Nanobody variants against adenylyl-sulfate kinase

The surface covered on adenylyl-sulfate kinase combined a helical region, bearing both glutamates and aliphatic side chains, with a neighbouring strand and an extended loop. The starting nanobody (VHH) set CDR1 and CDR2 against the helical region, while CDR3 reached across to the strand and loop.

Target sequence: MKGATIWFTGLPCSGKTTVADKVYNILKERGYKVERLDGDIIRKSPISKDLGFSKEDRRKNLERVAFIAKLLSRNDVIVLATFVSPYNEIRRDIKEIIGPDRFHLVWTRCPVEVCIERDVKGMYKKALAGEIQNFTGIDDPFEEPTDPAADLILDTDKEDIDESVEKVLAYMKRRGLIE

Starting nanobody: QVQLQESGGGLVQAGGSLRLSCAASGSTLYDYAVGWYRQAPGKEREFVAGIVASTLTKYADSVKGRFTISRDNAKNTVYLQMNSLKPEDTAVYYCAVMKLSYSRPISFRAKNMDYWGQGTQVTVSS

Predicted structure:
């Protein structure tokens, strides 16, 4: 079995965590070594609790996470990482840190208006009111993955959660990450 | 291209109410951030209220609690309900839209709006 990182990128509320959590549970039940790296959990941990939400601090956070994913992946762990990671430049840096042949980019592609409708926590509302700064989709852009291009695109506004999960599992099987 | 037509303006006494409509053709307004703006004589155009998606709204401080923005997707129309009108609310009211996309921050600054309506006059008499 070969370790790798499946890195989910997309707007807030685009389905990254929902898809990744279900994939995690399936792979765990099948006996794979899997780890979840989630933005909220990492931000509360000693890894990144010192960081704010400036563009520089968001970059530092993602670089720290990429290094953790590198160590896990080279030790035969499947890493499922869920981070907005909105810029091609930082995605390139993440890929180089982890290792190009162990890094797989999954884009949960969801129009911002649909993500806003899904915002049960009210994060988009807080960002529009100015209560949250540098919020991707309101006052910060999301760059479509082009370099690196997404290895898998999930149109989460057009497919249900089980379809998206099956696409991830099928991708991982095609790449020899799972049986 | 989206085309916008405002209606519902007119003359009203202070304390009265009006409902403005912004009807769109050529595209669905759901794909846009929609804003209402106003311009009084000799003043710069200013933001009044905005809506994104079904329920995400923003208001200028001067109109909070008095004005309500809403939408009817079936009619491809956005409304501005204006209550407790004051003489200071006298202006030409415009609706404007900004196309939503991944790469574009949502902004209600007038310079960021892609298309504008022709405007409708609201006059509040004392």
């Amino acid at each position: 079995m070969k370790g790798a990182t499946i890195w989910f990128t997309g707007l807030p509320c685009s389905g990254k965590t929902t898809v990744a959590d279900k994939v995690y549970n399936i792979l765990k039940e099948r006996g794979y070594k899997v780890e979840r790296l989630d933005g909220d959990i990492i931000r509360k941990s000693p890894i990144s609790k010192d960081l704010g939400f400036s563009k520089e601090d968001r970059r530092k956070n993602l670089e720290r996470v990429a290094f953790i994913a590198k160590l896990l992946s080279r030790n035969d762990v499947i890493v499922l990482a869920t981070f907005v990671s909105p810029y091609n430049e930082i995605r390139r840096d993440i890929k180089e840190i982890i290792g190009p042949d162990r890094f797989h980019l999954v884009w949960t592609r969801c129009p911002v208006e649909v993500c806003i409708e899904r915002d049960v926590k009210g994060m988009y509302k807080k960002a529009l009111a100015g209560e949250i700064q540098n919020f991707t989709g309101i006052d910060d852009p999301f760059e479509e993955p082009t370099d690196p291009a997404a290895d898998l695109i999930l149109d989460t506004d057009k497919e249900d959660i089980d379809e998206s999960v099956e696409k991830v599992l099928a991708y991982m099987k095609r790449r020899g990450l799972i049986e | 291209q989206v085309q916008l037509q405002e209606s519902g303006g007119g003359l009203v006494q202070a304390g009265g109410s009006l409902r403005l409509s912004c009807a769109a053709s050529g595209s669905t307004l759901y794909d846009y951030a929609v804003g209402w703006y106003r311009q009084a004589p000799g003043k710069e155009r200013e933001f009044v209220a905005g809506i994104v998606a079904s329920t995400l709204t923003k208001y200028a401080d001067s109109v909070k609690g008095r004005f309500t923005i809403s939408r009817d997707n079936a009619k491809n129309t956005v409304y501005l309900q204006m209550n407790s009108l004051k003489p200071e609310d006298t202006a030409v009211y415009y609706c404007a839209v900004m196309k939503l996309s991944y790469s574009r921050p949502i902004s209600f600054r007038a310079k960021n709006m892609d298309y504008w309506g022709q405007g409708t006059q609201v006059t509040v008499s004392s």

All structures and effects on binding described here came from computation, and none was measured. Residues are numbered sequentially along each chain, not by an antibody scheme. Every edit was made in the binder, and each variant was ranked against the template, the best design up to that point.

1. The first variant combined S54->D, K58->F and L100->H. Binder S54 had hydrogen-bonded to target E117, K58 had rested on target L128, and L100 had lain against target V112 and E113. The variant ranked far lower than the starting design. No reliable binding pose emerged, but an aspartate beside E117 plausibly replaced hydrogen bonding with charge repulsion.

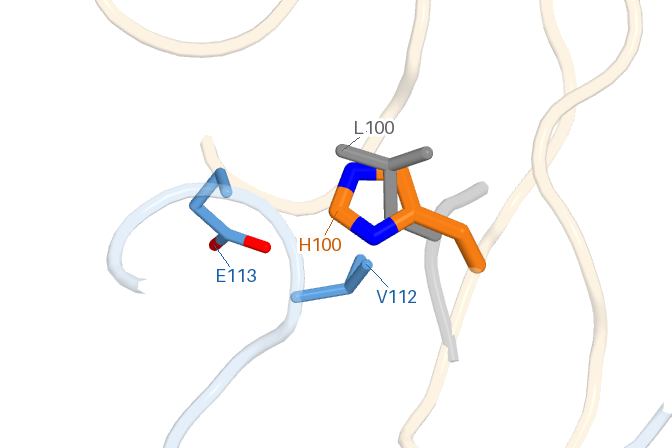
L100->H beside target V112 and E113, with the old side chain in gray, the new one in orange and target residues in blue. These views use one predicted model apiece and draw its polar contacts as dashes; the discussion ignores those that don't recur across predictions.

2. Y30->H, L100->E and I106->M came next. Binder Y30 had touched target E113 and hydrogen-bonded to E117, L100 had met target V112 and E113, and I106 had held target I138 through packing and a backbone hydrogen bond. This set ranked far lower. Its placement was uncertain, although repulsion between the new glutamate and target E113 was one possible cause.

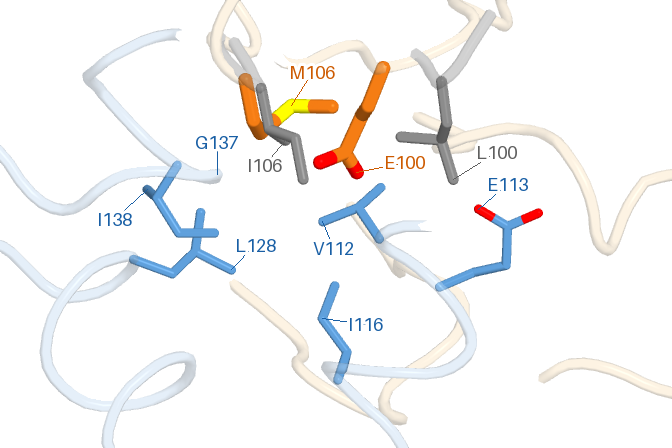
L100->E and I106->M, overlaid on the template's pose, near target V112, E113 and I138.

3. Y30->K replaced the tyrosine that contacted target E113 and E117, and A53->N replaced an alanine set against target I116 and E117. The pair ranked lower. The complex could not be modelled with confidence. Lysine might have suited the acidic surroundings, but losing the ring or crowding the alanine's space may have outweighed that.

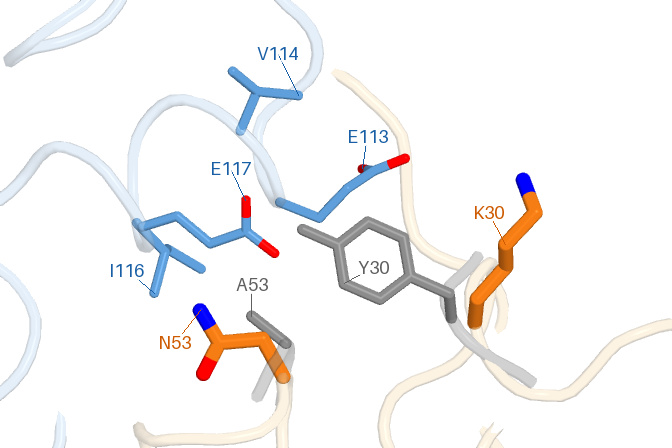
A53->N and Y30->K with target E113, V114, I116 and E117.

4. A53->Y and K58->Y changed residues touching target I116 and E117, and target L128, respectively. Y102->E removed a ring lying among target L11, W107, R109, C110 and E144, at a position whose backbone bonded to target F142. A lower ranking followed. No dependable pose was found, but a charged carboxylate was probably a poor substitute for an aromatic ring in that partly hydrophobic site.

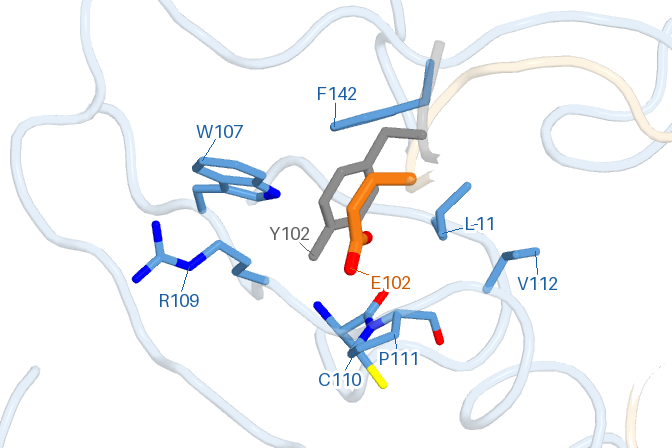
Y102->E, overlaid on the template's pose, among target L11, W107, R109, C110 and F142.

5. This variant carried S54->K, S103->L and I106->L. Binder S54 had hydrogen-bonded to target E117, S103 had grazed target P141 and F142, and I106 had sat on target I138. It ranked far below the template, and its binding mode was unresolved. Both serines had given way to much longer side chains, so crowding was a reasonable suspect, despite the lysine's complementary charge.

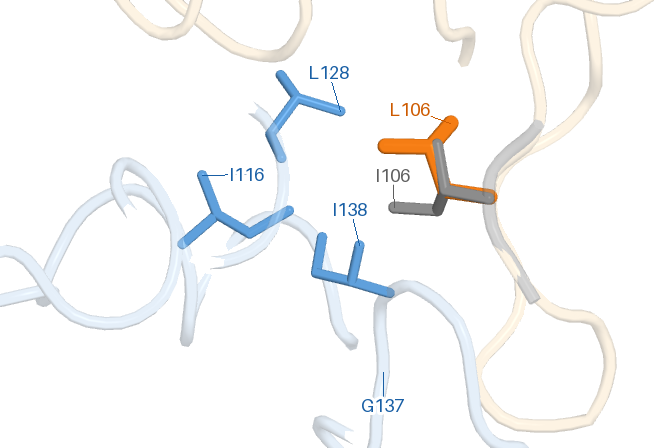
I106->L near target I116, L128, G137 and I138.

6. Y30->L was paired with I106->V, altering the binder's contacts with target E113 and E117 on one side and target I138 on the other. The result ranked far lower. There was no trustworthy model to inspect. Leucine lacked the hydroxyl for bonding to E117 and valine offered less packing surface, so either edit could have been responsible.

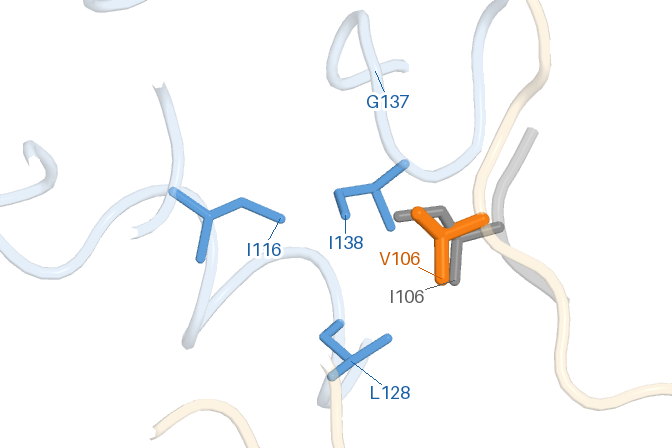
I106->V near target I116, L128, G137 and I138.

7. D31->R, S54->T and S103->G were made together. Binder D31 had placed a negative charge near target E113, S54 had bonded to target E117, and S103 had brushed target P141 and F142. The variant ranked higher and became the template. R31 lightly touched E113, T54 both hydrogen-bonded to E117 and packed against it, and G103 made a backbone hydrogen bond with F142. Binder Y102 also gained a hydrogen bond to target W107. Relief of the repulsion at E113 was a likely contributor, though the edits were not separated.

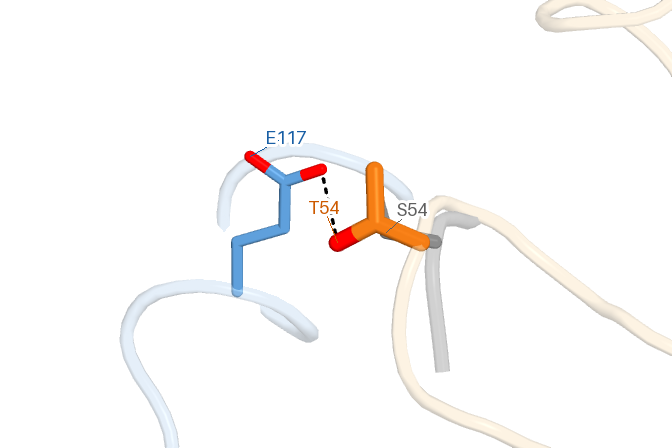
S54->T beside target E117.

8. T54->S and G103->S restored the serines at the positions bonded to target E117 and F142, while S101->N changed a residue with no consistent target contact. The ranking was essentially unchanged, and the template was kept. Both serines hydrogen-bonded to those same partners, and N101 skimmed target V112. Binder R31 gained a salt bridge to target E113. Binder Y102 gained a backbone bond to F142 but lost its bond to target W107 and its packing on C110, and binder I106 lost contact with target V112. Either small residue seemed acceptable at 54 and 103, which pointed to D31->R as the source of the previous gain without fully isolating it.

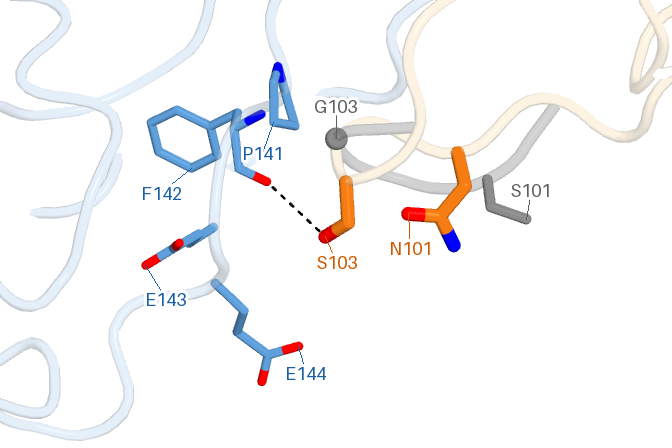
G103->S and S101->N with target P141, F142, E143 and E144.

9. L100->A shortened the side chain on target V112 and E113. Y102->F removed the hydroxyl from a residue that hydrogen-bonded to target W107 and also touched L11, C110, F142 and E144. Together they ranked far lower. No convincing pose remained; the cost may have come from lost leucine packing, the lost hydrogen bond, or both.

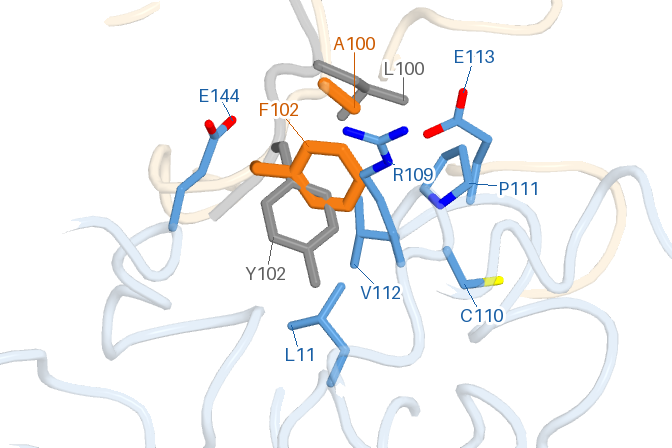
Y102->F and L100->A with target L11, C110, V112, E113 and E144.

10. V52->K and G103->L changed a valine resting on target I116 and the glycine whose backbone bonded to target F142. This variant fell far below the template in rank and could not be placed reliably. A charge against hydrophobic I116 was probably unfavourable, and leucine at 103 may have obstructed the close approach of the two backbones, as it may have in variant 5.

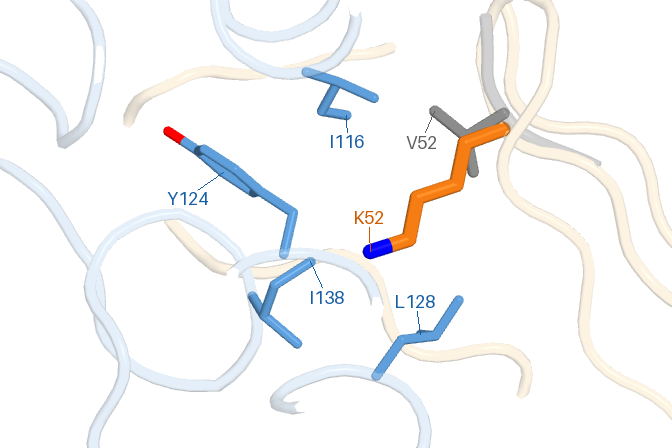
V52->K, overlaid on the template's pose, near target I116, Y124, L128 and I138.

11. T54->W came with F108->P. Binder T54 had hydrogen-bonded to target E117, and F108 had leaned on target L128. The ranking dropped sharply, and the binding geometry was left uncertain. Tryptophan was possibly too large for a site that had accepted serine and threonine, while proline removed an aromatic contact and may have distorted CDR3.

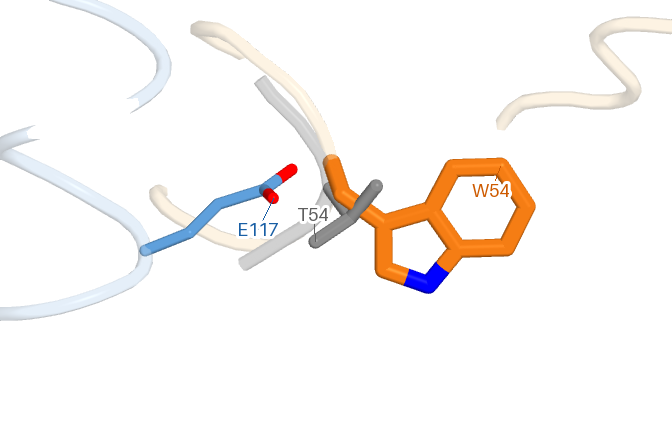
T54->W, overlaid on the template's pose, beside target E117.

12. L56->G removed a side chain lying on target I116, K125 and L128, and R104->Q changed a residue at the fringe of target G137. The pair ranked higher, and both edits entered the template. G56 only grazed I116 and L128, and Q104 stayed in marginal contact with G137. Binder T55 gained a hydrogen bond to target E117, while binder I106 lost its packing on target I138. The contacts did not readily explain the gain, though glycine may have let CDR2 settle differently.

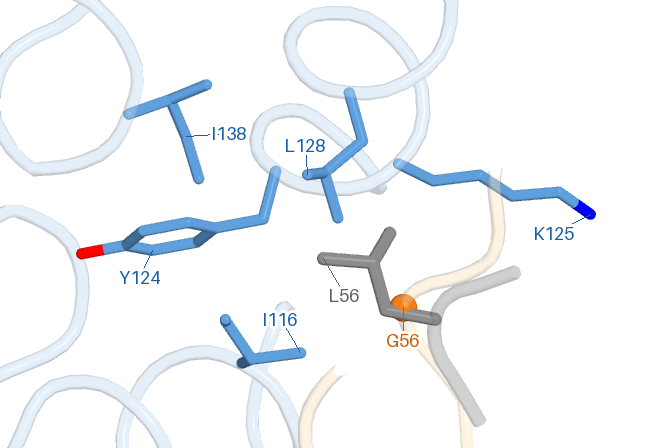
L56->G with target I116, Y124, K125, L128 and I138.

13. L100->K and Y102->V replaced the leucine on target E113 and the tyrosine nestled among target L11, W107, C110, F142 and E144. The variant ranked far lower. It gave no credible pose. Valine could supply neither the ring's reach nor its hydrogen bond to W107, and any attraction between lysine and E113 apparently did not compensate.

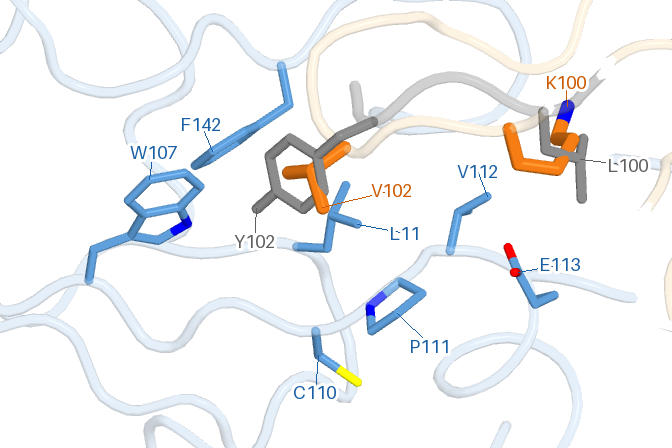
Y102->V and L100->K with target L11, W107, C110, E113 and F142.

14. V52->I lengthened the side chain touching target I116, and T55->V swapped a hydroxyl for a methyl at a residue hydrogen-bonded to target E117. This variant ranked higher and was carried forward as the template. I52 reached target E113 as well as I116, and V55 gave up the hydrogen bond to pack against I116. Fuller hydrophobic coverage of I116 probably outweighed the polar contact, although neither edit was tested alone.

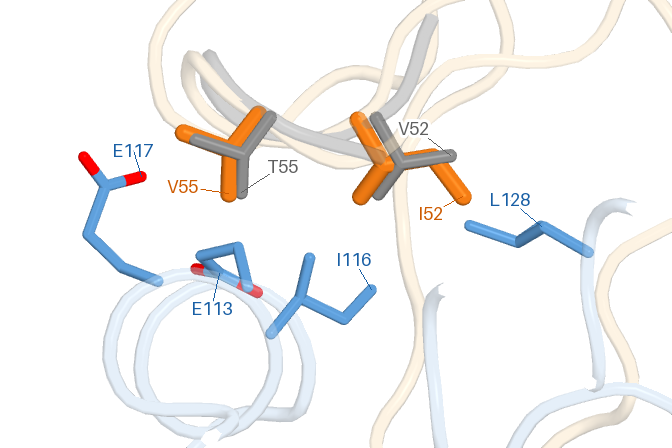
V52->I and T55->V with target E113, I116, E117 and L128.

15. G56->Y and L100->F introduced aromatic rings where glycine had skirted target I116 and L128 and leucine had rested on target E113. The combination ranked far lower. With no secure pose, the cause remained open: tyrosine may have undone a CDR2 shape that glycine allowed, or phenylalanine may have fitted poorly in the leucine's place.

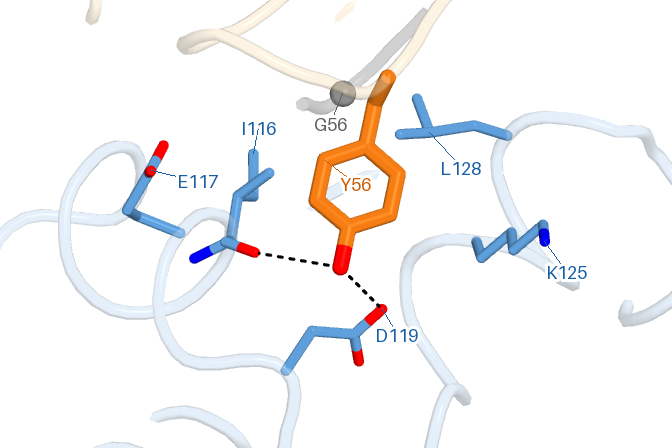
G56->Y near target I116, E117, D119, K125 and L128.

The best design overall was variant 14, which carried D31->R, V52->I, S54->T, T55->V, L56->G, S103->G and R104->Q. It ranked far higher than the starting nanobody, and its interface was predicted with confidence.

Final nanobody: QVQLQESGGGLVQAGGSLRLSCAASGSTLYRYAVGWYRQAPGKEREFVAGIIATVGTKYADSVKGRFTISRDNAKNTVYLQMNSLKPEDTAVYYCAVMKLSYGQPISFRAKNMDYWGQGTQVTVSS

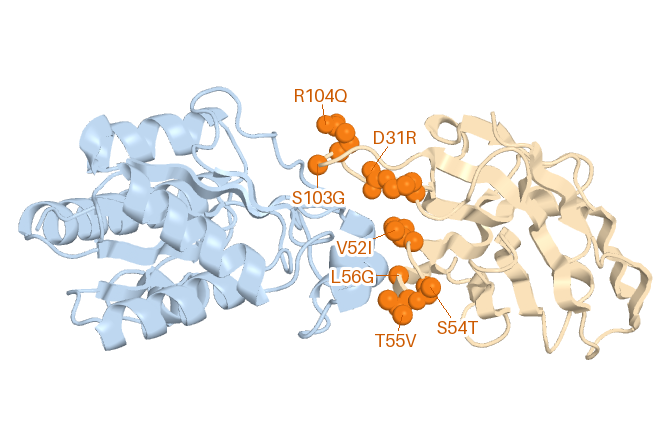
The whole final complex, with the target in pale blue, the binder in pale orange and side chains that differ from the start as orange spheres.

On the target's helix, the predictions favoured a binder that complemented both the glutamates and the hydrophobic surface between them. Target E113 took a salt bridge from binder R31 and packing from Y30, I52, A53 and L100. Target E117 was suited by a small hydroxyl residue, serine or threonine, at binder position 54. Target I116 was best covered by branched aliphatic side chains at binder positions 52 and 55, with glycine at 56.

Along the strand and loop, the predictions favoured binder Y102, with its ring among target L11, W107, C110, F142 and E144 and a hydrogen bond to W107. Glycine or serine at binder position 103 allowed backbone pairing with target F142. Binder P105 lay over target D139 to P141, and binder I106 touched target V112 while bonding to the backbone of target I138.

The predictions argued against acidic residues facing target E113 or E117, a charge against target I116, and bulky side chains at binder positions 53, 54 and 103. Every variant that replaced binder Y30, L100, Y102 or I106 ranked lower, even with conservative substitutions. Those edits always came with others, so keeping these four residues was the favoured course, although their separate contributions remained unknown.